Nanobody variants against the toxin HicA

A glutamate on a helix of the toxin HicA stood out in the modelled binding site, with a run of consecutive nanobody residues gathered around it. On one side lay a patch of largely hydrophobic helical surface, and on the other the charged end of the toxin's chain. Nothing was measured in a lab: the structures were predicted, and each effect was called from the model's rating of the interface.

The target sequence was: MTRRQKLIEKAMNNPAGIRFKELCLLAEHMGFQKRGGKGSHVVYERDGVEEILTFQDHKGMAKPYQVKQMLAVIEKYRLGERE

The starting nanobody was: QVQLVETGGGLVQPGGSLRLSCTASGFRLFLRATRWVRQAPGKGLEWLSGIRSILATTTYADSVKGRFTISRDNAKNTLYLQMNSLQPDDTAVYFCAAERLSRGIIPKPPPEYGYWGQGTQVTVSS

This is the structural model for those sequences.
Amino acid sequence: MTRRQKLIEKAMNNPAGIRFKELCLLAEHMGFQKRGGKGSHVVYERDGVEEILTFQDHKGMAKPYQVKQMLAVIEKYRLGERE
Amino acid sequence: QVQLVETGGGLVQPGGSLRLSCTASGFRLFLRATRWVRQAPGKGLEWLSGIRSILATTTYADSVKGRFTISRDNAKNTLYLQMNSLQPDDTAVYFCAAERLSRGIIPKPPPEYGYWGQGTQVTVSS
């Protein structure tokens, strides 16, 4: 199982236990690019993906609903099946 | 090296229950949409139930809705079909199937059955 598949599985099992940097890394593994950000917020987008994702750094942790949003996008566009 | 293996078939009386298992090797079930399909003697393939990859949303054919339940155990990399209230016309070979690995960013491709198990026989007879 690849590093990004392991991170997907970790996020599925415990969205509340995902660190902010892990969520950013997951988005980058899925081909998203950081568009910008202000303060504790960062914005990610990817060509071919309609959704623009915003992640918040909450004392080093990701918000669970933002982790779930990332997972929904991974499934919708089948990003997790890629090498 | 992708392999799916069905188990749990057998002979059961009308009204009875069976639980089929499908264990995957060579890939993770949670990364692909998977489904159960059956083939009765002399008939074509009939889709029964599916489960989405990550979000695990389930769907059912009208003919089995309320009687059959699909589920998945990610730790065991195993797909299940719980079959209740079985009737003689449920007699068939039951297969699990997984979609082929997708490439690129593509909205869901047309349904296609890429990887298949060998099937397990279910016979409902008094």

Numbering ran sequentially along each chain and followed no antibody scheme. The glutamate was target E75, and the binder residues around it were R52, S53, I54 and L55 of CDR2. In CDR1, F30 rested near the start of the target's chain, while CDR3 reached target R78 and its neighbours. Each design was made from the current lead, initially this starting nanobody, and compared with it. Every replacement was in the binder.

The first design carried G104R in CDR3, and the replacement was predicted to be neutral. The glycine had only grazed target Y77 and R82. With arginine there, binder positions 103 and 104 both made backbone hydrogen bonds to R82, and binder L31 and R32 engaged target E81, the latter through a salt bridge. Binder S102, meanwhile, lost its hydrogen bond to target R78. The added contacts brought no clear gain, and the lead stayed as it was.

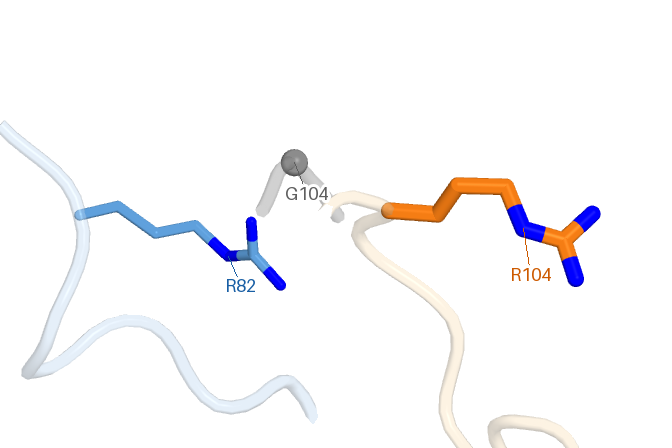
G104R beside target R82, with the old side chain in gray, the new one in orange and the target in blue. Dashes in these pictures mark polar contacts in a single prediction; some don't hold up in repeat predictions, and the text doesn't count them.

Next came S53R+I105L, which was a poorer predicted binder. S53 in CDR2 had held target E75 through hydrogen bonds, including one involving the backbone, and I105 in CDR3 had rested against target R46, Y77 and L79. The variant could not be placed reliably on the target. Arginine may have been too large for the serine's place, or leucine the wrong shape for the isoleucine's, but the pair could not be disentangled.

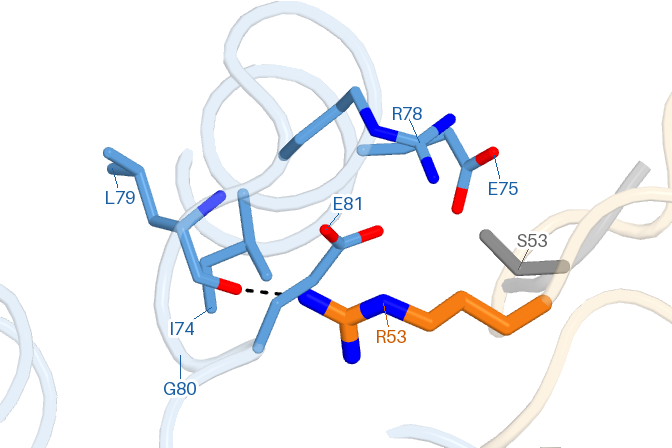
S53R with target I74, E75, R78, L79, G80 and E81.

With S102H, the modelled interface deteriorated. This CDR3 serine had lain against target R78 and formed a hydrogen bond with it. The histidine design had no dependable pose, so there were no new contacts to explain the decline.

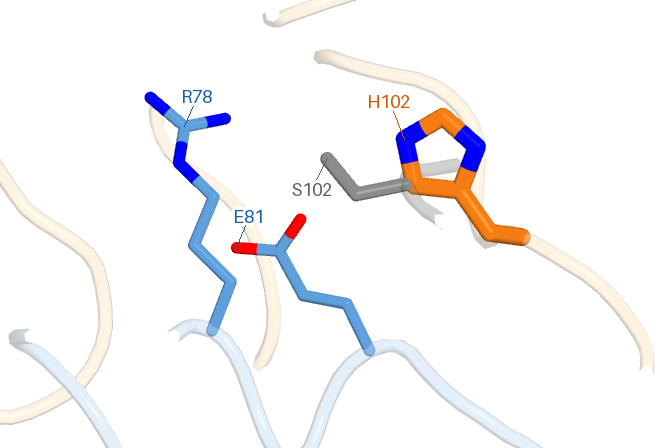
S102H with target R78 and E81.

At the same position, S102Y was predicted to be tolerated, leaving the lead unchanged. Tyrosine gave up the hydrogen bond to target R78 but still lay against that residue, and it added a backbone hydrogen bond to target E81. Neither extra bulk nor loss of the serine's bond therefore seemed enough to account for the histidine result.

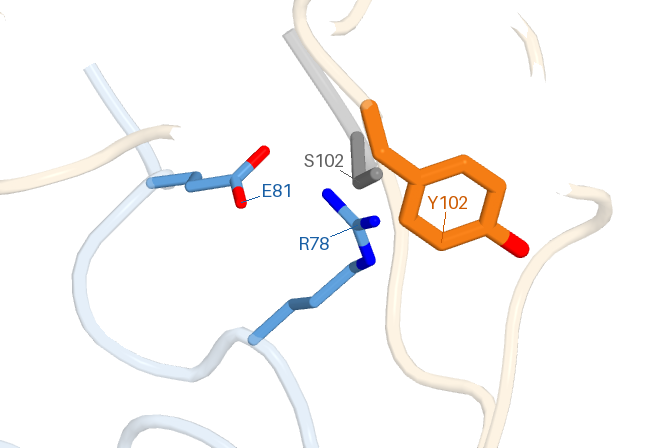
S102Y with target R78 and E81.

The pair R32N+E99W was predicted to be damaging. R32 in CDR1 had made only glancing contact with target E81, whereas E99 in CDR3 had formed a salt bridge with target R78. No trustworthy arrangement emerged for the variant. Losing that charge pair was a plausible cause, although the replacement at position 32 could have contributed.

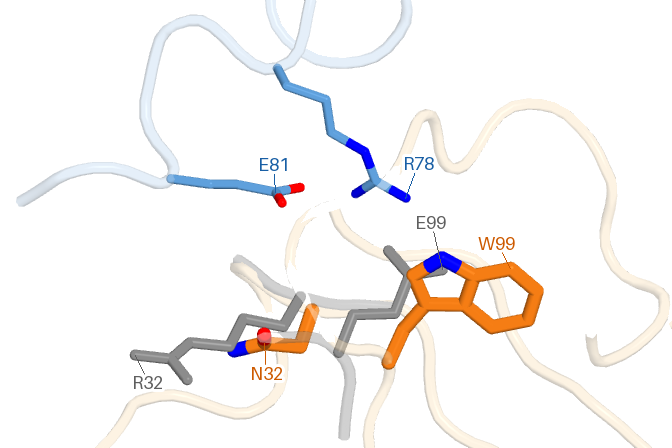
R32N+E99W with target R78 and E81.

In CDR1, F30E was inferior by the score. The phenylalanine had been nestled among target M1, I8, E9 and M12, and without it the binder's placement became uncertain. Glutamate would have brought a negative charge to a mostly greasy patch whose charged side chain, E9, was also negative, which probably made it a poor match.

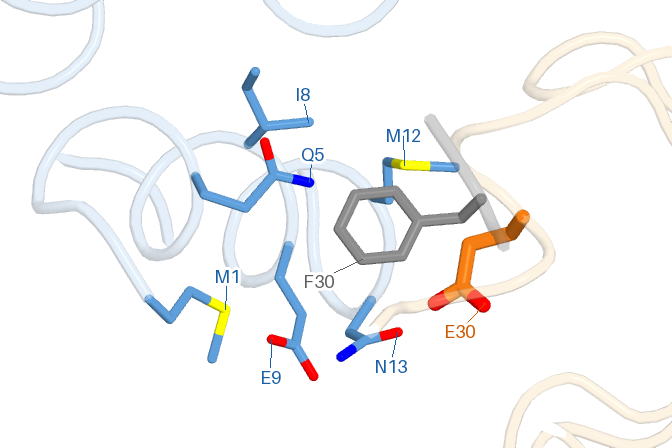
F30E with target M1, Q5, I8, E9, M12 and N13.

The design with F30Y was also a poorer predicted binder. Tyrosine retained the ring that had met target I8 and M12 and added only a hydroxyl, yet the complex could no longer be modelled with confidence. One reading was that the patch had little room for an extra polar group, which would have had to shed water to enter.

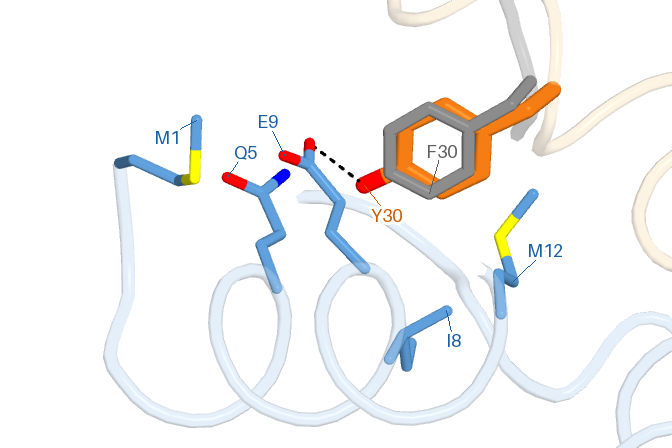
F30Y with target M1, Q5, I8, E9 and M12.

Replacing two neighbours, F30H+L31N, was predicted to be deleterious. Alongside the contacts of F30, binder L31 had leaned on target Q5 and G80. Both positions became more polar, and no settled pose resulted. The outcome agreed with a need for hydrophobic contact in CDR1, though it could not show what L31 was worth alone.

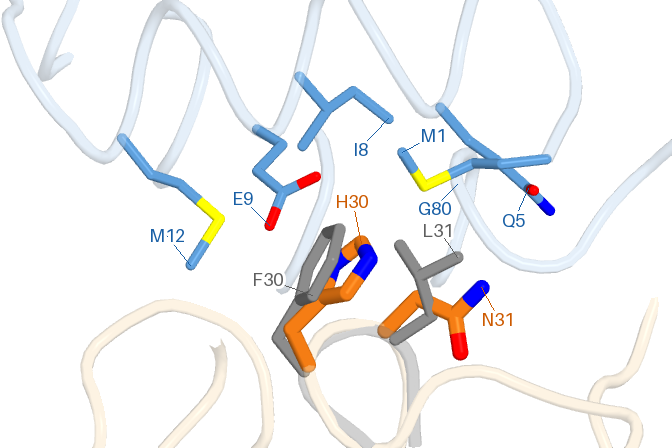
F30H+L31N laid onto the earlier design's pose, with target M1, Q5, I8, E9, M12 and G80.

The modelled interface deteriorated with R32K+R52P. Binder R52 had lain along target E75 and formed a salt bridge with it, while R32 had merely brushed target E81. The new contacts were too uncertain to read. Lysine preserved the charge at position 32, but proline removed it at 52 and would also have constrained the backbone, perhaps disturbing the CDR2 residues that followed.

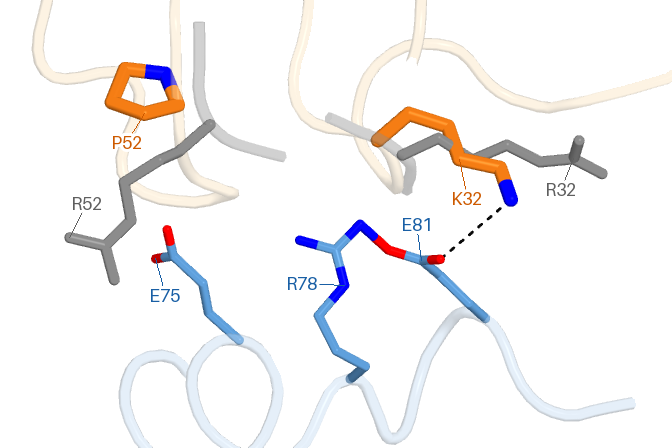
R32K+R52P with target E75, R78 and E81.

On its own, E99Y was predicted to be damaging. The salt bridge to target R78 was no longer possible, and the design lacked a reliable pose. Aromatic rings can stack against arginine, but this result, together with the earlier design containing tryptophan, suggested that position 99 was better served by a negative charge.

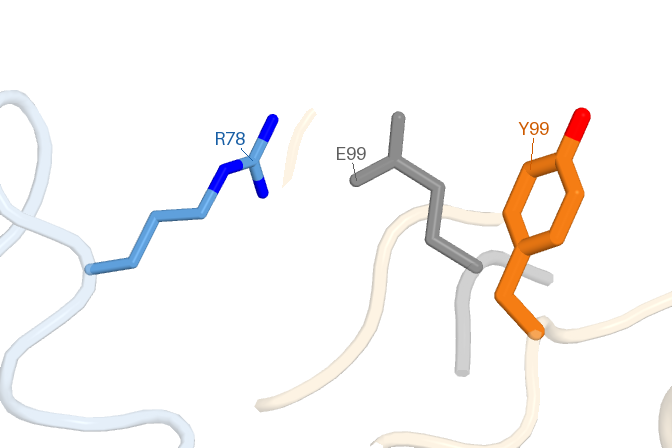
E99Y with target R78.

Then came R52S+K108N, which was a better predicted binder and became the current lead. In CDR2, serine made a hydrogen bond to target E75 in place of the arginine's salt bridge and packing. In CDR3, K108 had pressed against target R78, whereas the asparagine had no consistent partner in this model. Binder S102 also lost its hydrogen bond to R78.

A compact serine may have fitted more easily beside E75, and removing the lysine may have eased repulsion from R78. Neither replacement could take the credit alone, and both were carried forward.

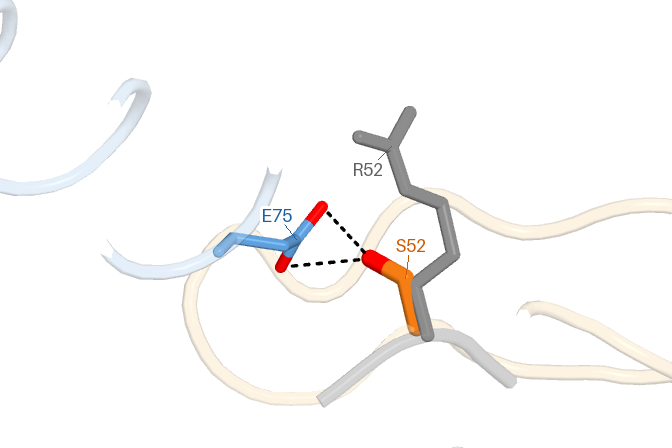
R52S with target E75.

Against this new lead, R28W+L55Y was far inferior by the score. R28 in CDR1 had touched target M1 and formed a salt bridge with target E9. L55 in CDR2 had covered target L71, A72 and E75, with a backbone hydrogen bond to E75. The variant found no convincing placement, so the lost charge and the added bulk both remained possible causes.

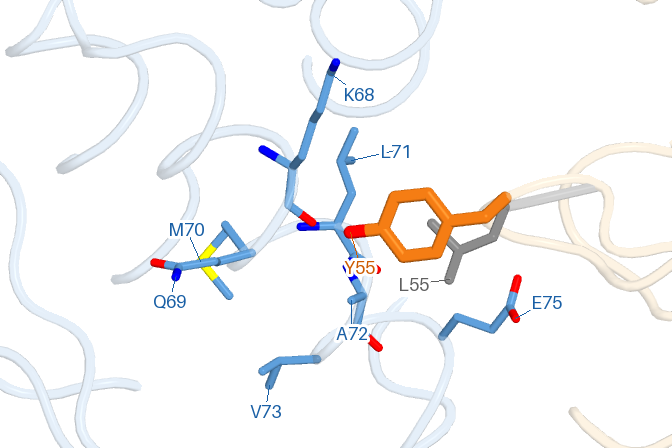
L55Y laid onto the earlier design's pose, with target K68, Q69, M70, L71, A72, V73 and E75.

The combination S52G+L55Y was a poorer predicted binder than the lead. Tyrosine preserved the leucine's contacts and added a hydrogen bond to the backbone of target K68, but glycine lost the serine's bond to target E75 and scarcely reached it. Elsewhere, binder L31 replaced I54 against target I8, and binder L101 met target R78. The missing hydrogen bond or a looser CDR2 might have been responsible, though tyrosine, present in both of these designs, could not be cleared.

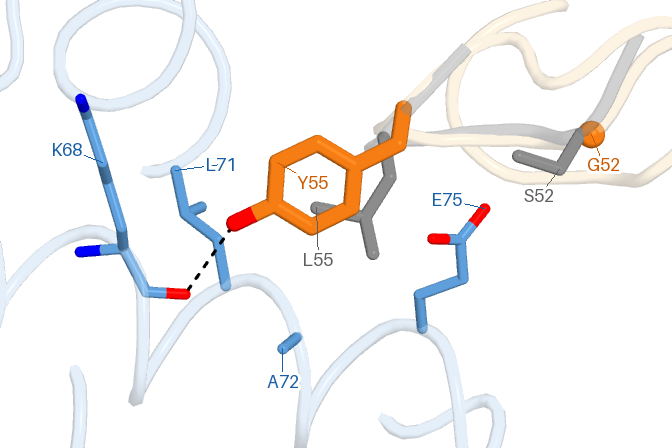
S52G+L55Y with target K68, L71, A72 and E75.

The charge reversal R103E in CDR3 was predicted to be beneficial, and this design took over as the current lead. In the preceding lead, binder R103 had lain against target R78, placing two positive side chains together. Glutamate made no lasting contact with the target, while binder L101 gained one with target R82. The likely advantage was electrostatic, since removing a like charge can help even when no salt bridge takes its place.

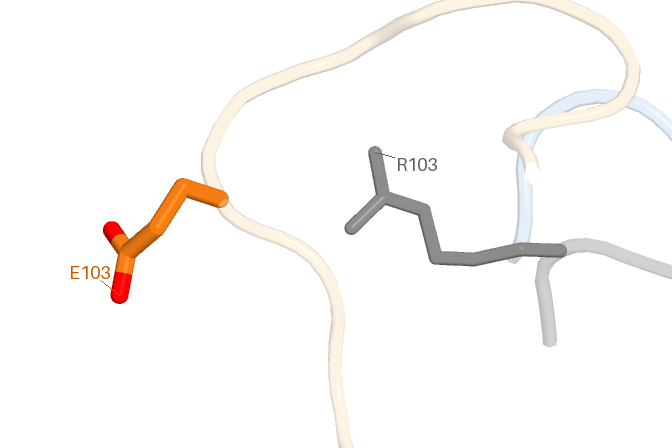
R103E, with the old binder laid onto the new pose and no target residue near enough to draw.

G104R was then tried on this background, and the modelled interface improved, making it the current lead. The glycine had by now formed a backbone hydrogen bond to target R82. Arginine only skimmed R82, but binder E103 picked up a backbone bond to it, and binder L101 lost its contact there. This exchange did not readily explain the gain. Because the same replacement had been neutral in the starting nanobody, its value seemed to depend on the intervening changes, possibly the glutamate next door.

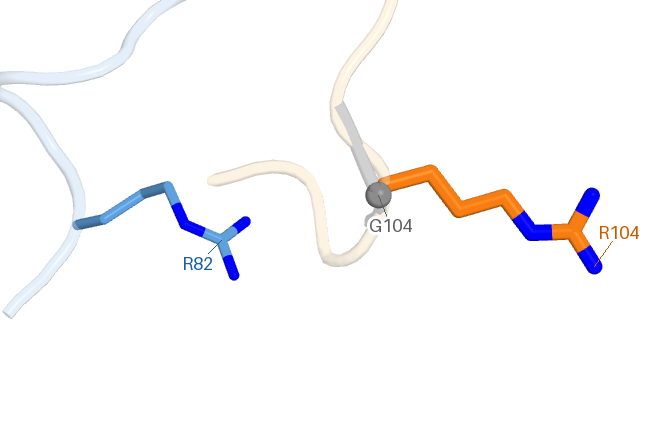
G104R with target R82.

The design with E99R+E103L was a far poorer predicted binder. Position 99 still lay against target R78, but a salt bridge had become a close meeting of positive charges. Leucine at 103 lost the backbone hydrogen bond to target R82 and hardly reached it, while binder I54 regained target I8. Repulsion at R78 fitted the other results at position 99, although the loss of both acidic side chains may have added to the size of the drop.

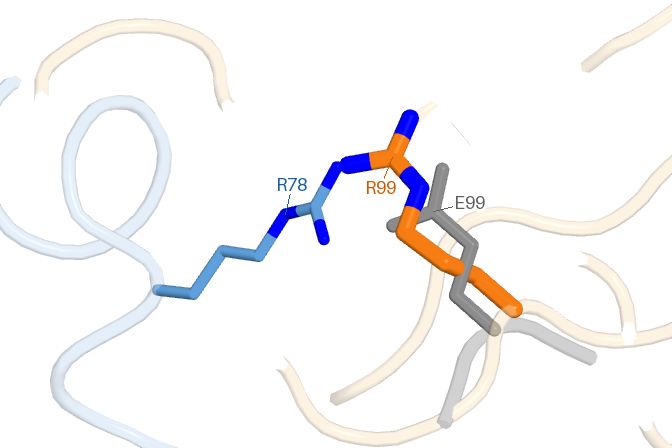
E99R with target R78.

Introducing two lysines, S52K+R104K, was predicted to be deleterious. K52 rested on target E75 without the serine's hydrogen bond and, despite its charge, without a salt bridge. K104 made a backbone hydrogen bond to target R82, which arginine had only skimmed, and binder I54 again met target I8. The result was consistent with a preference for a small hydrogen-bonding residue at 52, but it did not isolate that position.

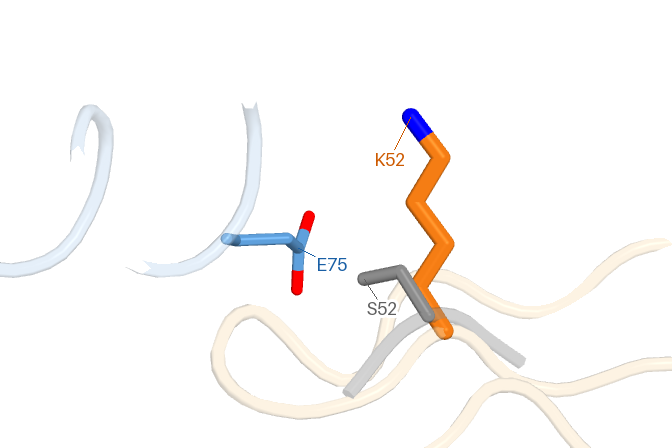
S52K with target E75.

With N108Q, the modelled interface deteriorated. In the current lead, the backbone of binder N108 was hydrogen-bonded to the backbone of target K76. Glutamine, one methylene longer, held no stable contact. Binder I105 also came away from target Y77 and L79, and E103 lost its bond to target R82. A restored salt bridge from binder R28 to target E9 and contact between I54 and target I8 did not compensate. Since the bond to K76 had joined backbones, asparagine probably acted by supporting the shape of CDR3.

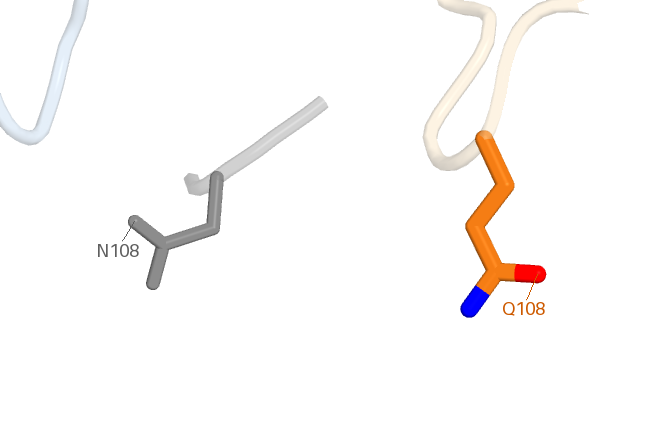
N108Q, with the old binder laid onto the new pose and no target residue near enough to draw.

Back in CDR2, L55D was predicted to be severely damaging. Leucine had sat against target A72 and E75 and made a backbone hydrogen bond to E75, whereas the aspartate design could not be positioned with any assurance. The probable cost was twofold: hydrophobic contact was removed, and a negative charge was introduced beside the target's glutamate.

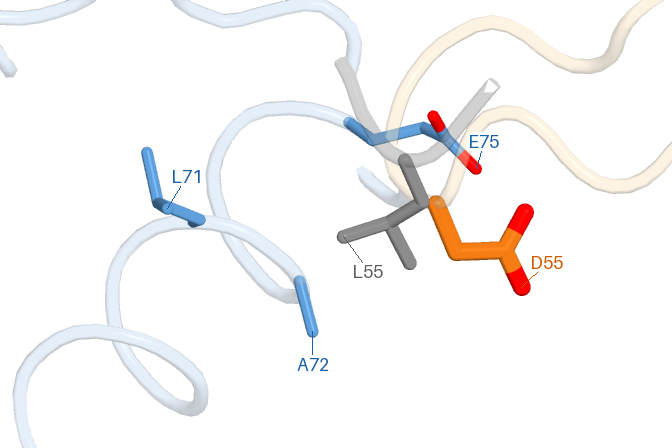
L55D laid onto the earlier design's pose, with target L71, A72 and E75.

The best design overall carried R52S+R103E+G104R+K108N. It was a far better predicted binder than the start, although confidence in its modelled interface was only moderate.

Its sequence was: QVQLVETGGGLVQPGGSLRLSCTASGFRLFLRATRWVRQAPGKGLEWLSGISSILATTTYADSVKGRFTISRDNAKNTLYLQMNSLQPDDTAVYFCAAERLSERIIPNPPPEYGYWGQGTQVTVSS

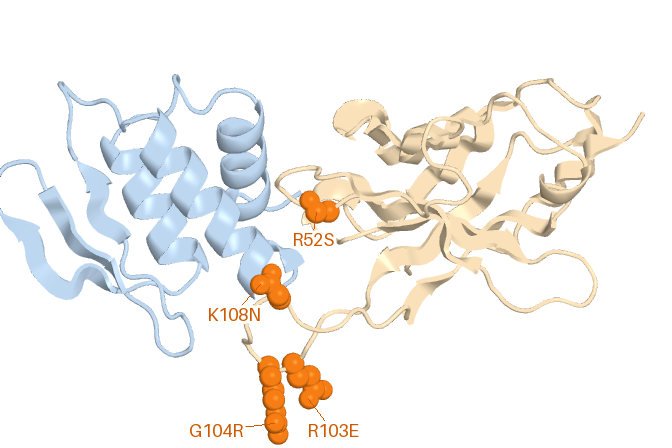
The whole final complex, with the target in pale blue, the binder in pale orange and the side chains that differ from the start as orange spheres.

So what did HicA want from a binder? On its helical surface, the predictions favored hydrophobic side chains: phenylalanine at binder position 30 against target M1, I8 and M12, and leucine at 55 against target A72 and E75. Binder I54 spanned target M12, L71 and I74, though it was never varied. Around target E75, the favored arrangement combined backbone hydrogen bonds from positions 54 and 55 with a small serine at 52, a preference seen only in paired replacements.

At the end of the target's chain, the predictions favored glutamate at binder position 99 to pair with target R78, glutamate over arginine at 103, and, in that setting, arginine at 104. They preferred asparagine to glutamine at 108, in a loop that kept binder I105 against target Y77 and L79. The things to avoid, by these predictions, were polar groups at position 30, even a tyrosine's hydroxyl, an acidic residue at 55, aromatic residues at 99, and positive side chains pressed against target R78.